A tryptophan sitting on a helix lined with glutamates was the landmark of this site, a broad aromatic surface amid negative charge. It belonged to our target, an HTH hxlR-type domain-containing protein from Bacteroidota.

The target's sequence was: MKTKQQAIIEKICPLEFAVNTISGKWKIPIIWRINEGEKRPSEMLRGIVSVDRRVLNQQLKELEGDGILSKKSFNELPPRVEYTLTPLGEKLVEVLWKLNAWGELLMEEKANN

Our starting binder was an antibody Fv: VH: QVQLQESGPGLVKPSETLSLTCTVSGFSRDFNQDHWVRQAPGKGLEWLGVIRDNGKPKYNTPFTSRLTISVDTSKNQFSLKLSSVTAADTAVYYCARYVFGATLHWGQGTLVTVSS VL: EIVLTQSPDFQSVTPKEKVTITCRASQSIGANLHWYQQKPDQSPKLLIKHADLLSSGIPSRFSGSGSGTDFTLTINSLEAEDAATYYCQQFRNGRGTFGQGTKLEIK

Computed backbone of the complex, before any changes:
């Protein structure tokens, strides 16, 4: 496990590693919703079009495993789980704001051509 | 292009309920937050509350007992009800939609006057 | 609850001058601070998002800076059309607030 992860890090540029970590249909929408205050999977499931519970839970598990999210379980009936951004996840959100600004420029360019 | 239009009565009597609807047209993305903001004549902007596309509202603290915000996703509409109004509730009411990573898209605003 | 306090409340300014407006948050909000311009009888217009990101179509004479609790909107060379009221606004954890506004008038 540690050896495989270190080998990947040594062989890939940091930008490619970052893009791969947040790639896919669901990762950015999930991160953004958590940043905006949605902490429970049930809240996200109601808002994200076309995602089912199993897919959502897998995405959350991957983001936690990548150190972007932290999971907290509450001792309640029924059991409650909440996700929050880690410090690394908060730094990623700052990058996403800048990427979004660039995306707006790109969209404007295509609308004019 | 997201476009918002407020609709509802421009005159409401004291103690009654102010009711407004915002109709949203144009292309909309997966993540939306729908806001109500008001501005009394000559005063600043006052945030009233928000409802997310998951149906969960949050209200500015002074309004929690009087304010209801709801959404009808099938009609692409969201609504405001403010009960027990007084002259202090006279204002221009704006609806606005926040789209992921972008800006609030504002309606033109509608003046609601509370008077006998 | 997060309170946003702007300074000044009002400023009479000469064209071509540099104008600085500040916004202070009652607690840290990171960079979650946005700036709006509002002209009479118009809806607010976004100028700056997330402290320092210039909104599409906004002239480059506008800029924003700050993080944490202290934020600044700068107009480097004031144009007559910039006479308006300016608001800072934050939205964190599903709750939003506006500063009280700063009115700029042309001398």

Every structure and outcome here was computed rather than measured. Numbering ran sequentially along each chain, with no antibody scheme applied.

That tryptophan was the target's Trp97. Light-chain His50 and Leu53 rested against it, while light-chain Lys49 and Ser56 reached target Glu104 and Glu108. The heavy chain covered a second patch, around target Trp32, Arg33, Glu36 and Glu38. Each candidate was built from the best design so far, the incumbent, and compared with it.

## Candidate 1

Versus the starting design, heavy-chain N54S + F100Y was predicted to be about as good a binder. Asn54 had hydrogen-bonded to target Glu38 and leaned on Arg46, whereas the shorter serine only grazed that arginine. The ring at position 100 moved from target Trp32 to Pro29. New contacts elsewhere perhaps compensated, and the incumbent stayed.

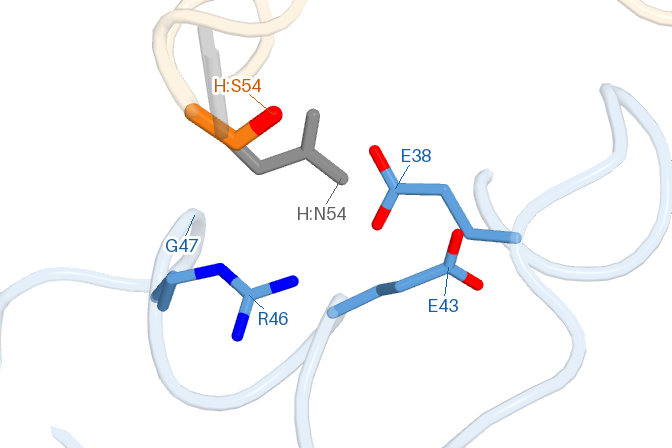
Heavy-chain N54S is shown with the old side chain gray, the new one orange, and target Glu38, Glu43, Arg46 and Gly47 blue. Here and below, any dashes link polar atoms that lie close in one sampled model; some don't hold up in repeat predictions, and the text doesn't count them.

## Candidate 2

Heavy-chain Y98F + light-chain S56T was modelled as roughly the incumbent's equal, and was not kept. Phe98 lost the tyrosine's faint contact with target Trp32 and Glu36. Thr56 gave up the serine's hydrogen bond to target Glu108, which suggested that this bond was dispensable.

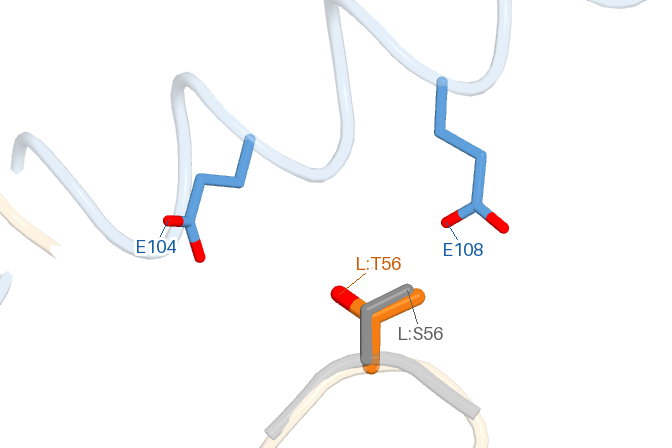
Light-chain S56T is shown beside target Glu104 and Glu108.

## Candidate 3

Following heavy-chain F31W + light-chain L53K, predicted binding was severely impaired. Phe31 had nestled against target Trp32, Arg33 and Glu36, and Leu53 against target Trp97. The variant could not be placed reliably, so crowding by the larger ring and the loss of a hydrophobic partner for Trp97 remained guesses.

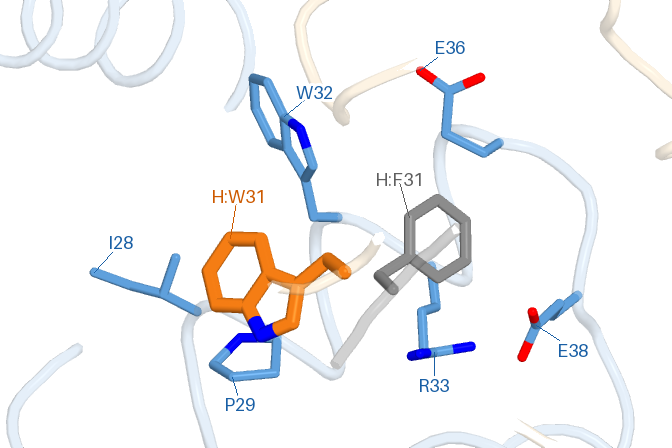
Heavy-chain F31W appears among target residues including Trp32, Arg33 and Glu36.

## Candidate 4

Given light-chain F91H + N93R, the antibody was expected to bind better, and this became the incumbent. Phe91 had lacked a stable contact, but His91 settled against target Trp97. Asn93 had only brushed target Glu36 and Gly37, while the longer arginine hydrogen-bonded to the backbone of target Asn35. Heavy-chain Lys58 also gained a bond to the backbone of target Glu36. Either replacement, or both, could have been responsible.

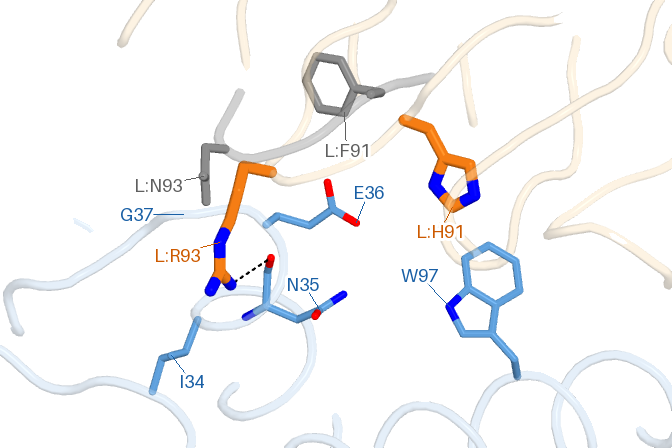
Light-chain F91H + N93R is shown with target Asn35, Glu36, Gly37 and Trp97.

## Candidate 5

For heavy-chain Q33L + light-chain R93Y, the computed verdict was detrimental. Leucine still touched target Glu36 but could not supply glutamine's hydrogen bond, plausibly leaving the carboxylate short of a partner. Tyr93 lay against target Glu36 and Gly37 and held Asn35 backbone to backbone. Hydrogen bonds to target Glu38 and Glu94 also disappeared.

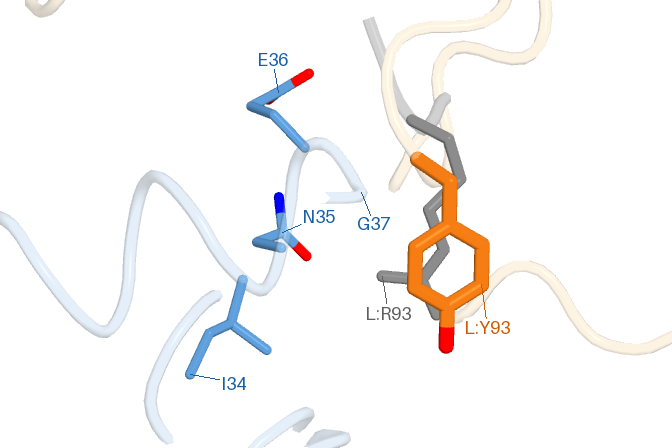
Light-chain R93Y appears beside target Ile34 through Gly37.

## Candidate 6

With heavy-chain G101S + light-chain R93Y + G94H, predicted affinity trailed the incumbent's by far. Ser101 preserved a backbone bond to target Asn100. Tyr93 bonded to the backbone of target Glu36 in place of Asn35, and His94 pressed against target Glu36 through Glu38, where glycine had offered only a backbone bond. Meanwhile, heavy-chain Asn54, Lys56 and Lys58 lost polar contacts, so the bulkier light-chain loop may have displaced its neighbour.

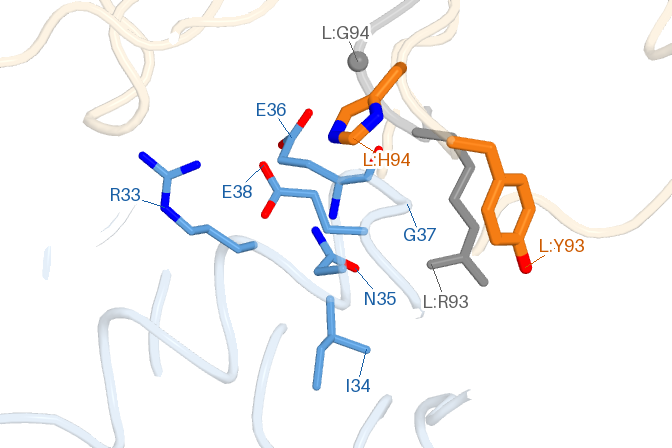
Light-chain R93Y + G94H is drawn against target Arg33 through Glu38.

## Candidate 7

Against the incumbent, heavy-chain N54L + light-chain L53G + G94P was predicted to be a much weaker binder. No trustworthy arrangement emerged, leaving only chemistry to go on. Leucine could not repeat Asn54's hydrogen bond to target Glu38, glycine removed the side chain covering target Trp97 and Ala101, and proline constrained a backbone that had bonded to target Glu36.

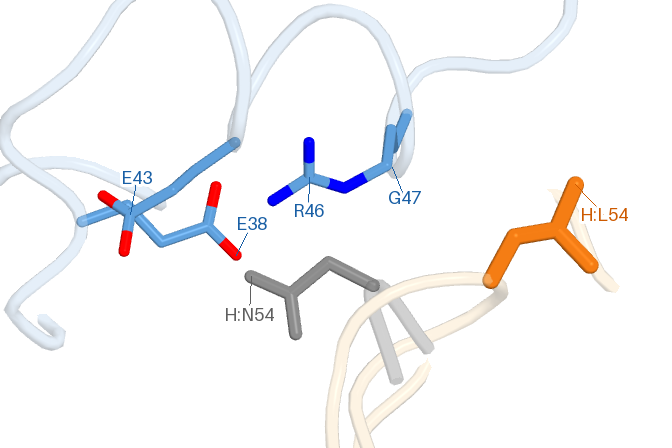
Heavy-chain N54L is shown near target Glu38, Glu43 and Arg46.

## Candidate 8

Heavy-chain F100Y + light-chain L53Q was modelled as a far worse binder than the incumbent. Tyr100 stayed on target Trp32, but Gln53 traded leucine's packing against target Trp97 and Ala101 for a bond to the tryptophan's backbone. Light-chain His91 also left Trp97, and light-chain His50 left target Glu94. Because F100Y had been tolerated earlier, albeit in different company, suspicion fell on the loss of the hydrophobic leucine.

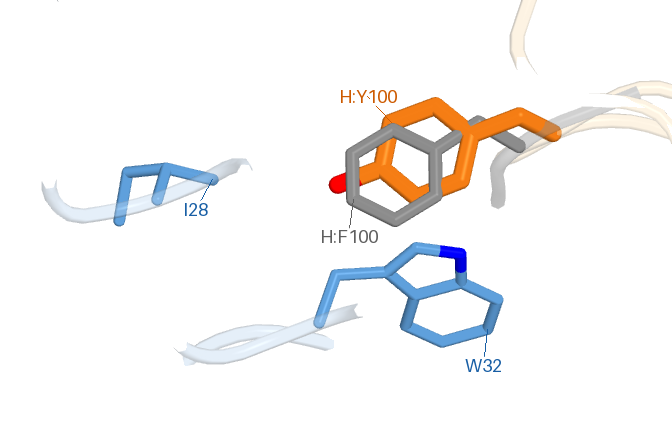
Heavy-chain F100Y appears with target Ile28 and Trp32.

## Candidate 9

After heavy-chain F31I + light-chain H50I + R93K, computed binding fell sharply. In the incumbent, Phe31 had touched target Pro29 and Arg33, Arg93 had bonded to target Asn35, and His50 had both packed against and hydrogen-bonded to target Glu94 and Trp97. Isoleucine offered neither a flat ring nor a polar group, but without a dependable structure the cause stayed open.

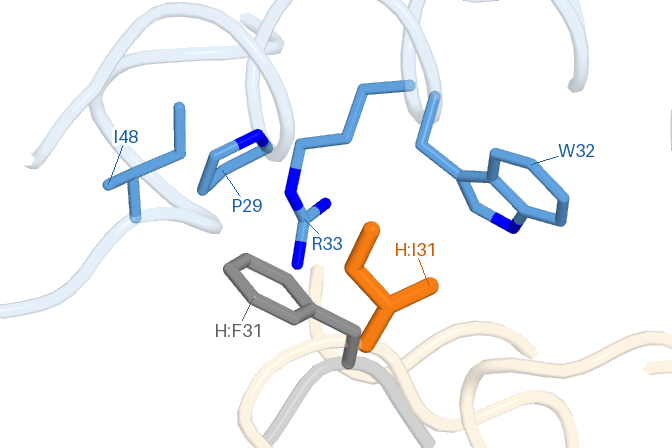
Heavy-chain F31I is drawn with target Pro29, Trp32, Arg33 and Ile48.

## Candidate 10

Given heavy-chain K56N + light-chain H50L, the antibody was expected to bind far worse. Asparagine removed the charge behind Lys56's salt bridge to target Glu43, and leucine could not make His50's hydrogen bonds to target Glu94 and Trp97. The binder's placement was again uncertain. A second collapse involving His50 suggested that it mattered, though it had not been replaced alone.

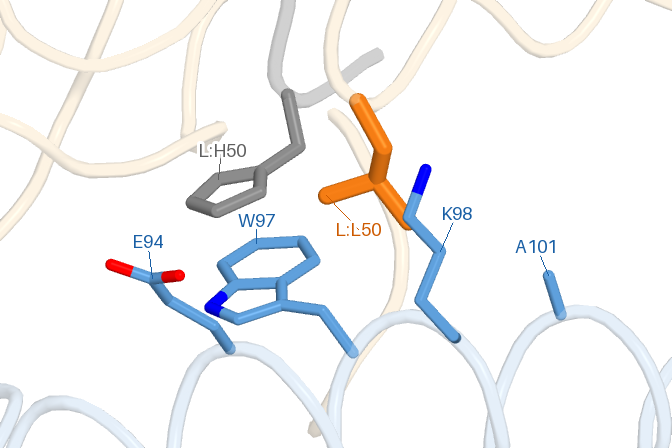
Light-chain H50L is shown among target Glu94, Trp97, Lys98 and Ala101.

## Candidate 11

On light-chain K49R + S56D + R93K, the predicted verdict was unfavourable. Arg49 kept the salt bridge to target Glu104, and Lys93 held target Asn35 backbone to backbone. Asp56 lost serine's contact with target Glu108, and light-chain His50 let go of target Glu94. Since the Glu108 bond had seemed dispensable, likelier explanations included the disturbed histidine and repulsion between aspartate and the acidic helix.

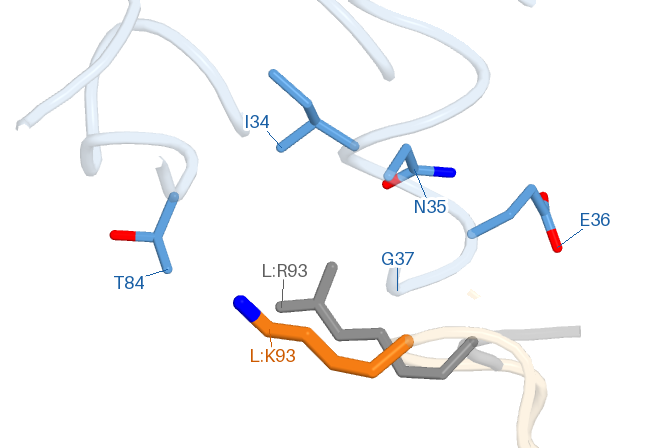
Light-chain R93K appears near target Asn35, Glu36, Gly37 and Thr84.

## Candidate 12

The predicted affinity conferred by heavy-chain D30Y + K56S exceeded the incumbent's, and both replacements were carried forward. Position 30 had no lasting contact before or after, and Ser56 gave up the salt bridge to target Glu43. Heavy-chain Asn54 gained a bond to that glutamate's backbone, but the contacts did not really explain the improvement.

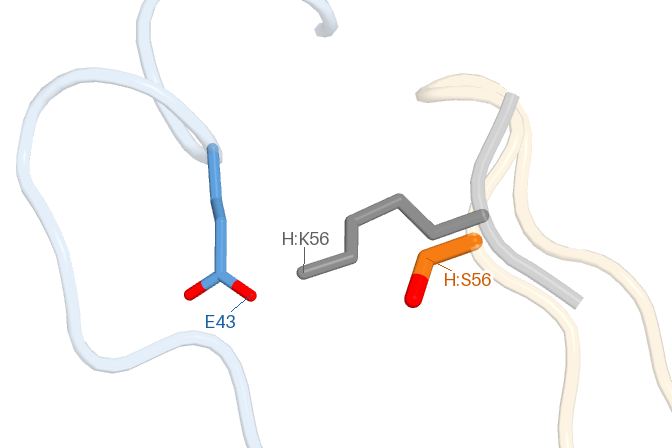
Heavy-chain K56S is shown beside target Glu43.

## Candidate 13

Versus the new incumbent, heavy-chain Q33P + light-chain A31T was predicted to be the weaker binder. Thr31, like the alanine, merely skimmed the target near Glu94. Proline abolished Gln33's hydrogen bond to target Glu36, and heavy-chain Asn54 lost contacts with target Glu38, Glu43 and Arg46. As with leucine earlier, the missing polar side chain at position 33 was a plausible cause.

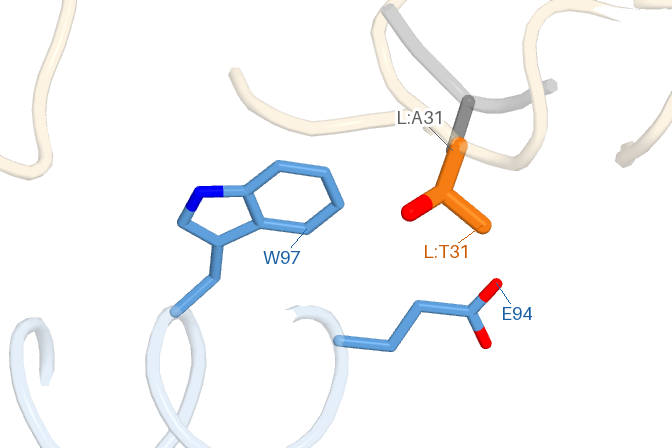
Light-chain A31T is drawn with target Glu94 and Trp97.

## Candidate 14

Heavy-chain Y30W + Q33N + light-chain D52Q was modelled as about as good a binder as the incumbent, which stayed. Trp30 gained packing against target Pro29, while position 52 still only grazed target Lys98. Asn33 preserved the hydrogen bond to target Glu36, supporting the idea that an amide suited this spot.

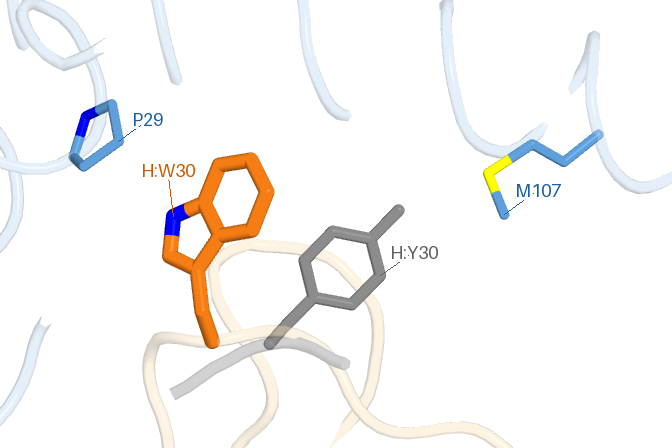
Heavy-chain Y30W appears with target Pro29 and Met107.

## Candidate 15

Following heavy-chain N54S + Y98Q + light-chain R95T, the complex showed improved predicted binding, and all three were kept. This time Ser54 retained the hydrogen bonds to target Glu38 and Arg46, and it packed against Glu43, which gained a bond from heavy-chain Ser56. Gln98 newly brushed target Glu36, while position 95 had no stable contact either way. Small hydroxyl side chains may have fitted this acidic patch, but other contacts were lost and no single replacement could be credited.

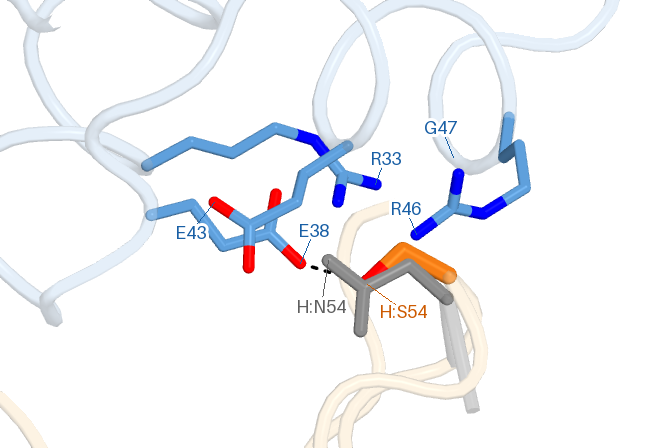
Heavy-chain N54S is shown with target Arg33, Glu38, Glu43 and Arg46.

## The design and its lessons

Candidate 15 was the overall best, predicted to bind far better than the start. It carried heavy-chain D30Y + N54S + K56S + Y98Q and light-chain F91H + N93R + R95T.

Its sequence was: VH: QVQLQESGPGLVKPSETLSLTCTVSGFSRYFNQDHWVRQAPGKGLEWLGVIRDSGSPKYNTPFTSRLTISVDTSKNQFSLKLSSVTAADTAVYYCARQVFGATLHWGQGTLVTVSS VL: EIVLTQSPDFQSVTPKEKVTITCRASQSIGANLHWYQQKPDQSPKLLIKHADLLSSGIPSRFSGSGSGTDFTLTINSLEAEDAATYYCQQHRRGTGTFGQGTKLEIK

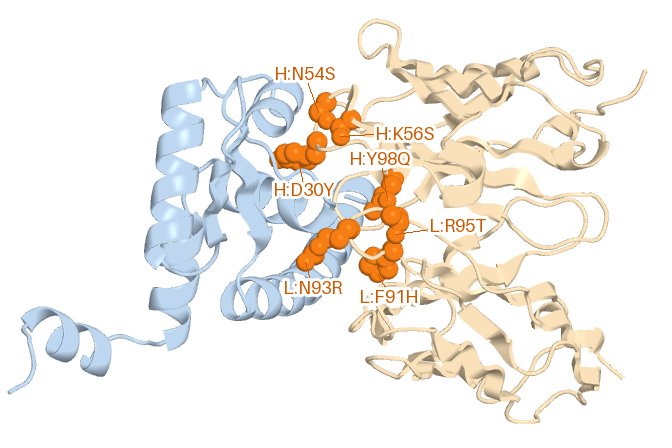
The whole final complex is shown with the target pale blue, the binder pale orange, and side chains that differ from the start as orange spheres.

The final interface was modelled with moderate confidence, and replacements always came in groups, so the lessons remained inferences. Around target Trp97, the predictions favored hydrophobic light-chain Leu53 with histidines at light-chain 50 and 91, the former also bonding to target Glu94. Light-chain 93 seemed to suit arginine, which finally reached target Asn35 and Glu90, while light-chain Lys49 paired with target Glu104.

On the other patch, they favored aromatic heavy-chain Phe31 and Phe100 against target Trp32, an amide at heavy-chain 33 for target Glu36, and small polar residues at heavy-chain 54 and 56 for target Glu38 and Glu43.

They disfavored designs with aliphatic residues at light-chain 50, polar residues or glycine at light-chain 53, aspartate at light-chain 56, or bulk or rigidity in place of light-chain Gly94. The same went for designs that replaced heavy-chain Phe31 or took the amide away from heavy-chain 33.